Interviewer: The target is the cell division protein ZapA from Stenotrophomonas.

Target sequence: MTPSELEARFAQYDERIAALEAEKQANSWFTLAVIGSHPDTEMLLEVVRAAIQTLRGKTSSEAPAGVAAATVLRLLEIERQILKAQQSRQELAEAAEAERLLEQQRAGSEQER

Starting minibinder sequence: SMTKQQLKWFIANVAANKDDDGAEEIKKELLKRADEMPSEEVIKILFGYYMGGPEGFREAAKQ

Modelled complex:
Amino acid sequence: MTPSELEARFAQYDERIAALEAEKQANSWFTLAVIGSHPDTEMLLEVVRAAIQTLRGKTSSEAPAGVAAATVLRLLEIERQILKAQQSRQELAEAAEAERLLEQQRAGSEQER
Amino acid sequence: SMTKQQLKWFIANVAANKDDDGAEEIKKELLKRADEMPSEEVIKILFGYYMGGPEGFREAAKQ
């Protein structure tokens, strides 16, 4: 292989890596959009957990475990994202309630004066 | 179509996945804009923040 041919092959690999990174970023945005706006995050959690459980059953009965193990790790990350979205919604609801109660106190204090 | 509540959930979720020091302030500003602007325009600003961090937010918010 000539130096020129080697350089061409590296450029091809760089292009493939860039395409995979772009796909990952688009999928990450879409995943955050679905999780972050979904009306039923408990259902999303059940779906992800069922996939994890199924895949772990396969990895314990199959070798090699490389791709299956990597898939489980990615699914666990998605599970964490769903749990974080649930927590973020709870925090948003708590902040909204705190602001509502403060407005009531302000209105009451102004009327007493 | 996306409700204002779903939009606010989405804003909070995207901000919760950001590591920059300004994420809480950007979240608050986007939550305010969710009450003032069409959801599509807020989502465009949110995407700017997702892609470009605080600088992406500022560029998209100038619109």

Designer: All structures and binding outcomes here are computed predictions, and none has been confirmed by experiment.

Interviewer: The first trial is F10Q/A16W, in the binder's first helix. What happens?

Designer: Binder F10 lies against target W29, L32 and A33 and shares a backbone hydrogen bond with G36. Binder A16 touches target K84 and hydrogen-bonds to it through its backbone. The pair is predicted to bind far worse, and no reliable bound arrangement emerges. Lost hydrophobic contact or crowding by tryptophan could be responsible. The starting design remains the template, the best design so far, on which each trial builds.

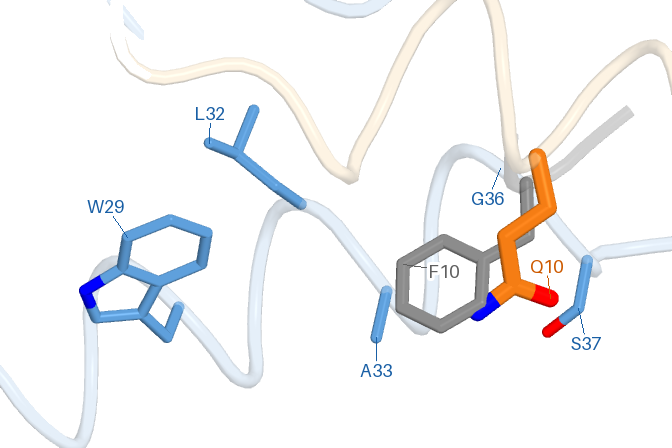
F10Q near target W29, L32, A33 and G36, with the old side chain gray, the new one orange and target residues blue. Here and below, any dashes link polar atoms that lie close in one sampled model; the text counts only contacts that most of the models share.

Interviewer: What about A12I, on the same helix?

Designer: A12 only grazes target S88 and L92. Predicted affinity decreases, and the binder's placement becomes uncertain. There may be too little room for a branched side chain.

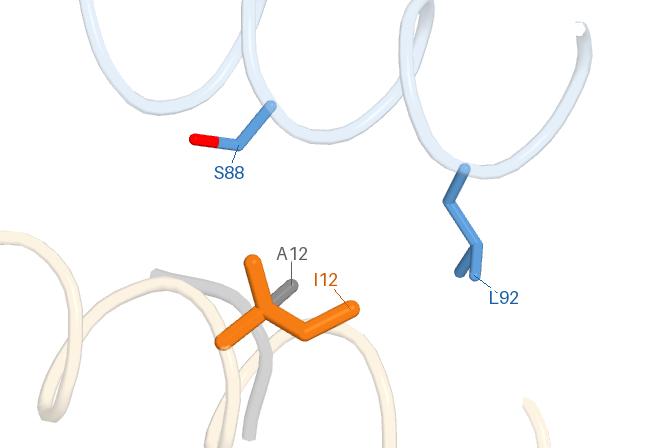
A12I beside target S88 and L92.

Interviewer: And F10I/A12Y?

Designer: This replaces both the ring resting on target W29, L32 and A33 and the alanine near S88 and L92. It is expected to reduce affinity. Without a trustworthy model of the complex, I can only suggest that losing the ring, adding bulk at 12, or both disturb the fit.

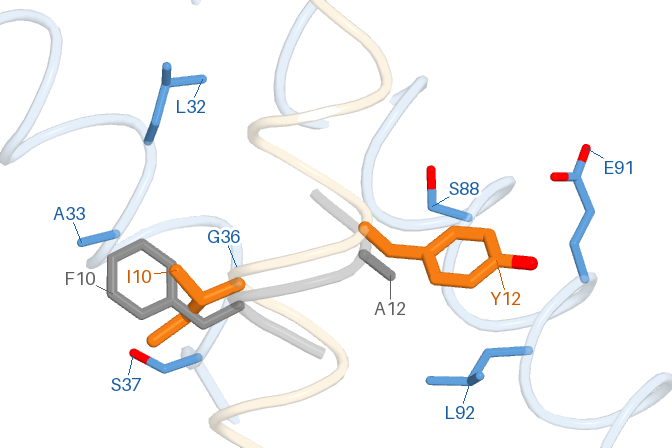
F10I/A12Y with target L32, A33, G36, S88 and L92.

Interviewer: How does F47H fare, in the binder's third helix?

Designer: F47 sits against target W29. With histidine, the design is predicted to bind better and becomes the template. H47 still meets W29, and binder V14 now reaches target L32. Meanwhile, binder F10 leaves L32, and binder Y50 loses its contact with target S28 and its hydrogen bond to the Q25 backbone. A smaller, more polar ring may suit this spot, but the contacts don't clearly explain the gain.

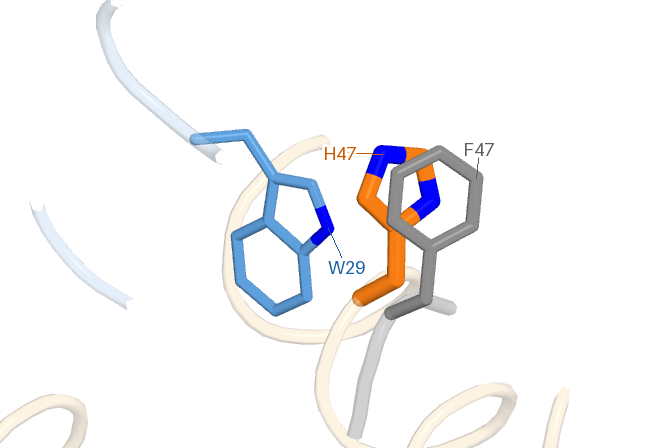
F47H next to target W29.

Interviewer: What does I43H do, one helical turn away?

Designer: I43 has only a glancing contact with target W29. Predicted affinity decreases. H43 makes no lasting contact with the target, although binder F10 regains target L32. Isoleucine may help support the binder's own fold, but the cause is unclear.

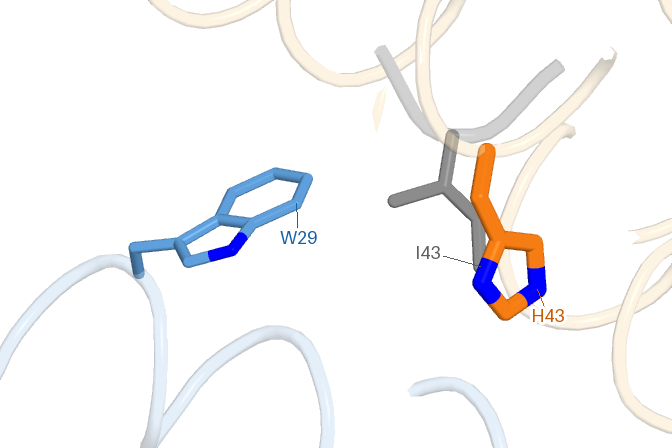
I43H and target W29.

Interviewer: Back on the first helix, what comes of K8Y/W9Y?

Designer: K8 just brushes target L92, while W9 lies against target R89. These replacements are expected to reduce affinity, and they leave no dependable binding mode. Tyrosine may cover the arginine less well than the broader tryptophan does, though the change at 8 could also matter.

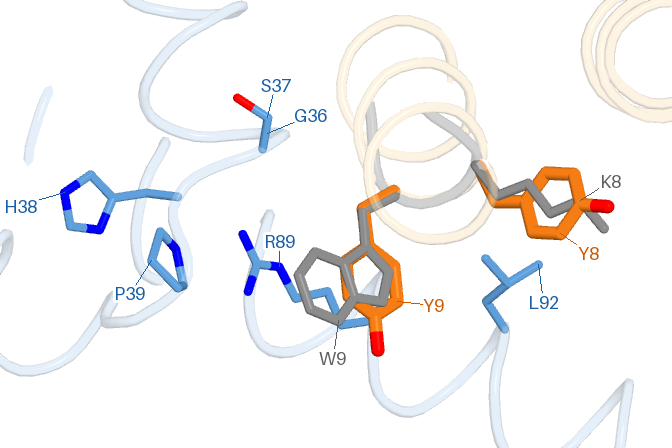
K8Y/W9Y with target H38, P39, R89 and L92.

Interviewer: And Q6Y?

Designer: Q6, near the start of that helix, hydrogen-bonds to the backbone of target S37. Predicted affinity decreases sharply, and the binder cannot be placed with confidence. Tyrosine is larger and stiffer than glutamine, so it probably cannot reproduce that bond in the space available.

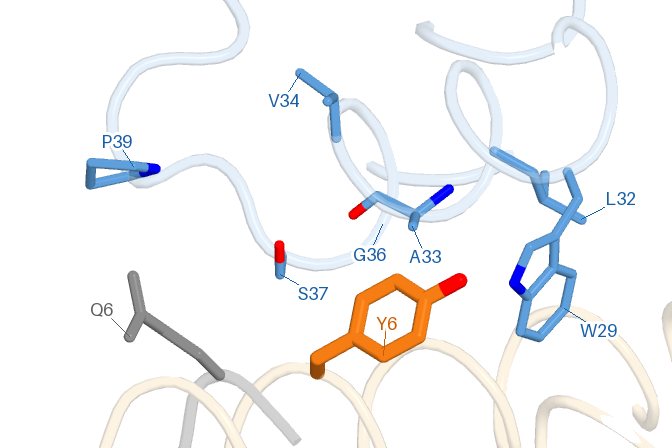
Q6Y laid onto the earlier design's pose, near target A33, G36, S37 and P39.

Interviewer: What is the result of F10Y/A12H?

Designer: In this template, F10 touches target W29, A33 and G36 and keeps its backbone bond to G36, while A12 skims target S88 and L92. The variant is predicted to bind far worse, with no convincing docked structure. A hydroxyl may be unwelcome in that largely nonpolar patch, or histidine may be too big for position 12. The trial cannot separate the two.

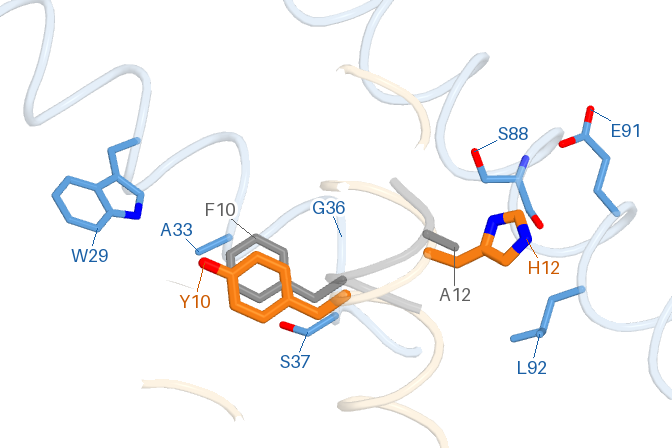
F10Y/A12H among target W29, A33, G36, S88 and L92.

Interviewer: What happens with W9D?

Designer: It puts a small acid in place of the tryptophan resting on target R89. The replacement is expected to reduce affinity. D9 still touches R89 and forms a salt bridge with it, and binder F10 takes over from V14 at target L32. Charged groups are costly to strip of water, so the ion pair may not repay the loss of a broad aromatic surface.

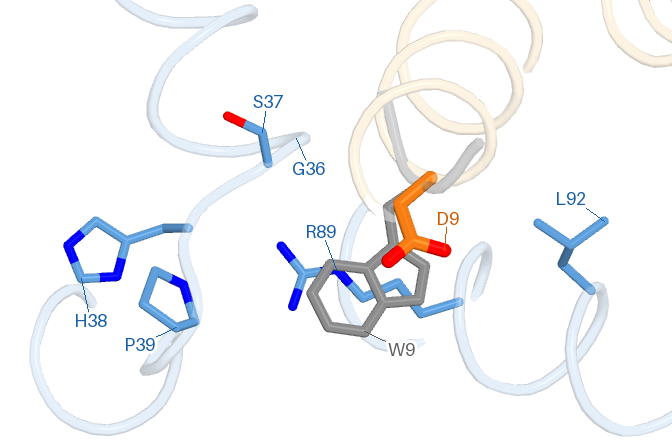
W9D with target R89, L92 and the stretch from G36 to P39.

Interviewer: How about H47I/M51I, in the third helix?

Designer: H47 contacts target W29, and M51 contacts target Q25. There is a large decrease in predicted affinity, and the bound geometry is unresolved. Isoleucine offers neither a flat ring nor methionine's flexible reach, and either loss could contribute.

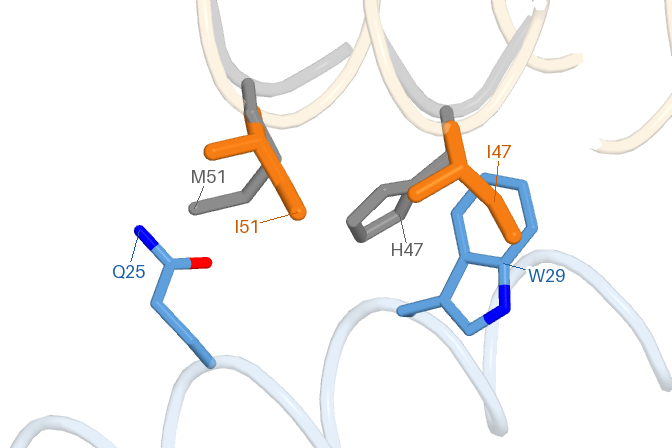
H47I/M51I beside target Q25 and W29.

Interviewer: And F10R/L46S?

Designer: Both old residues touch target W29, L46 from the third helix, and F10 also meets A33 and G36. This design is predicted to bind worse. R10 retains only the backbone bond to G36, S46 has no stable contact with the target, and binder V14 loses target L32. The polar replacements probably give up useful hydrophobic cover around W29.

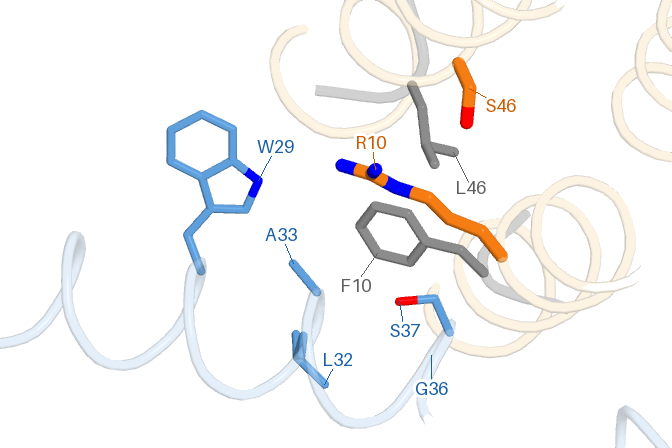
F10R/L46S with target W29, L32, A33 and G36.

Interviewer: What does N13L/K18Q do?

Designer: N13, on the first helix, touches target G36 and A85 and hydrogen-bonds to the A85 backbone. K18 sits in a binder loop without consistently touching the target. Predicted affinity increases greatly, so both replacements join F47H in the template.

L13 nestles among target L32, I35, G36, K84 and A85. Binder N17 gains hydrogen bonds to target Q81 and K84, and binder F10 returns to target L32. In exchange, binder V14 leaves L32, and binder A16 loses its backbone bond to K84. Leucine filling a mostly nonpolar pocket is the likeliest explanation, although its effect isn't isolated from that of K18Q.

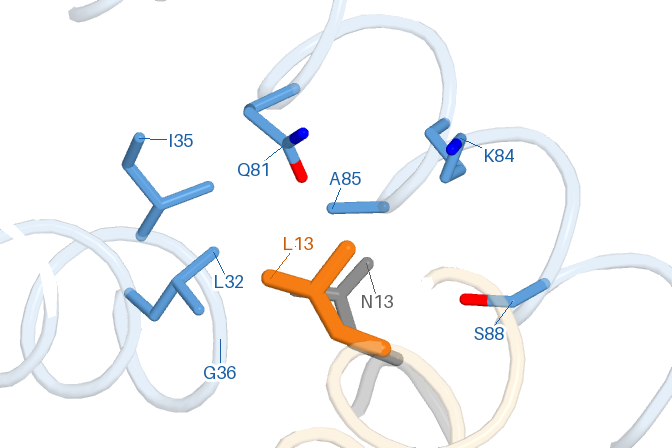
N13L among target L32, I35, G36, K84 and A85.

Interviewer: What about L13M at that position?

Designer: It replaces the leucine surrounded by target L32, I35, G36, K84 and A85, and is expected to reduce affinity. M13 keeps most of those neighbors but trades K84 for Q81. Since both side chains are hydrophobic, leucine's compact shape may fit better than a longer, more flexible chain.

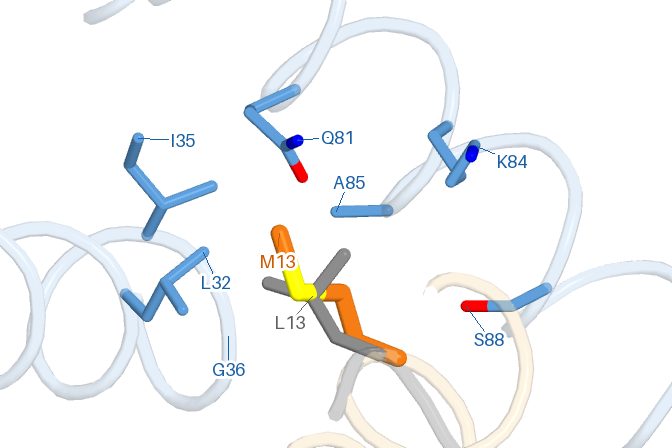
L13M with target L32, I35, G36, Q81, K84 and A85.

Interviewer: How does F10N/N17E turn out?

Designer: F10 now covers target W29, L32, A33 and G36, and N17, at the end of the first helix, hydrogen-bonds to target Q81 and K84. The pair is predicted to bind much worse. N10 keeps only G36, including the backbone bond. E17 touches target L32 and forms salt bridges with R80 and K84, but also sits near the target's negatively charged E77. Lost aromatic contact, charge repulsion or both may outweigh the new bridges.

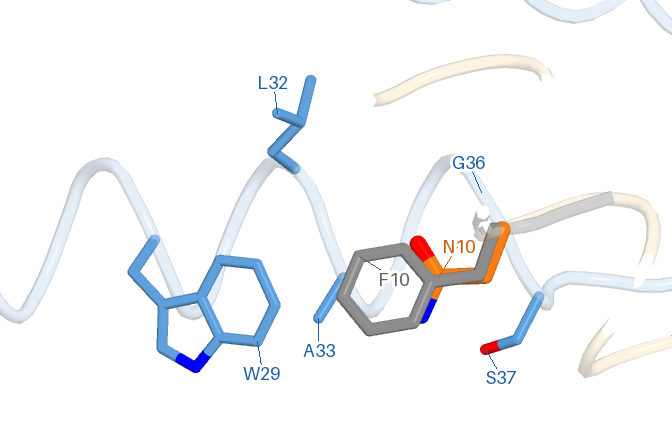
F10N near target W29, L32, A33 and G36.

Interviewer: And M2N/N17Y?

Designer: M2, in the binder's opening loop, lightly touches target S37, and N17 has its bonds to target Q81 and K84. Predicted affinity decreases. N2 makes no persistent contact, and Y17 leans on Q81 without those hydrogen bonds. Their loss is a plausible cause, though M2N may contribute.

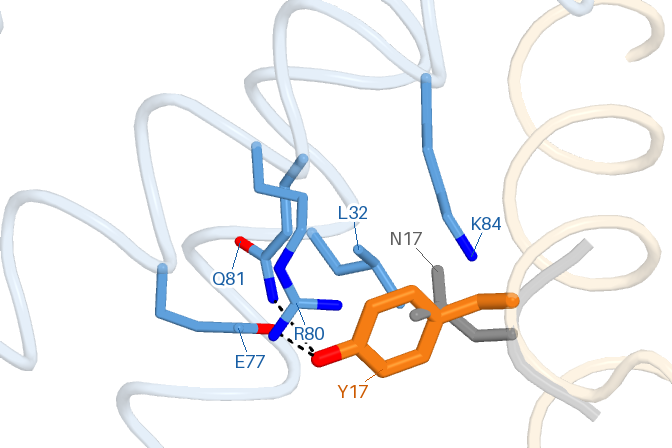
N17Y with target E77, R80, Q81 and K84.

Interviewer: What does F10I do on its own?

Designer: It removes the ring spanning target W29, L32, A33 and G36, at the position that shares a backbone bond with G36. The variant is predicted to bind worse. I10 touches only G36 and S37, the backbone bond disappears, and binder L13 also loses G36. This isolates position 10 and suggests that hydrophobicity alone is insufficient without phenylalanine's reach and shape.

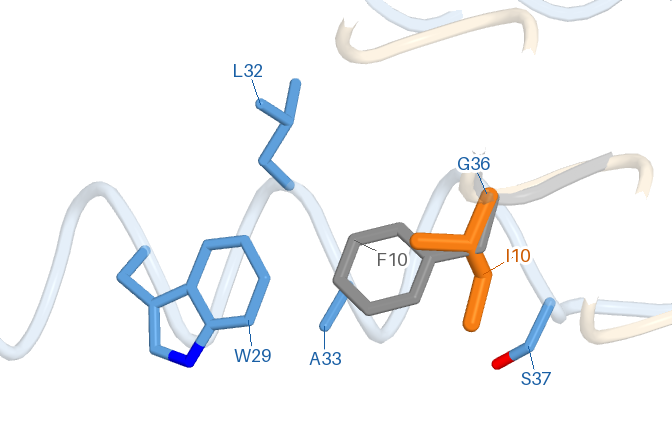
F10I beside target W29, L32, A33, G36 and S37.

Interviewer: Which design comes out best overall?

Designer: The template carrying N13L/K18Q/F47H. It is predicted to bind far better than the starting design, and its interface is modelled with confidence.

Final sequence: SMTKQQLKWFIALVAANQDDDGAEEIKKELLKRADEMPSEEVIKILHGYYMGGPEGFREAAKQ

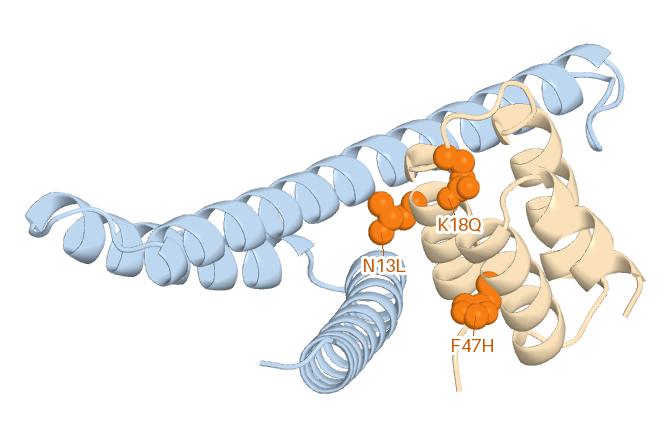
The whole final complex, with the target pale blue, the binder pale orange and the side chains changed by N13L/K18Q/F47H as orange spheres.

Interviewer: So what does this target want from a binder?

Designer: The predictions favor a hydrophobic center on the binder's first helix: phenylalanine at 10 across target W29, L32, A33 and G36, and leucine at 13 among target L32, I35 and A85. Around it, they favor glutamine at 6 bonding to the target's S37 backbone, tryptophan at 9 against target R89, and asparagine at 17 bonding to target Q81 and K84.

On the third helix, binder L46, H47 and Y50 gather around target W29, with histidine preferred to phenylalanine at 47. Binder M51 meets target Q25, and binder L31, on the second helix, meets target L92, though the individual worth of these contacts is untested.

The predictions argue against replacing F10, enlarging A12, putting tyrosine at 6, methionine at 13 or histidine at 43, and trading W9's ring for a salt bridge. They also lean toward keeping A16 small and retaining N17 and L46, but that evidence comes only from paired replacements.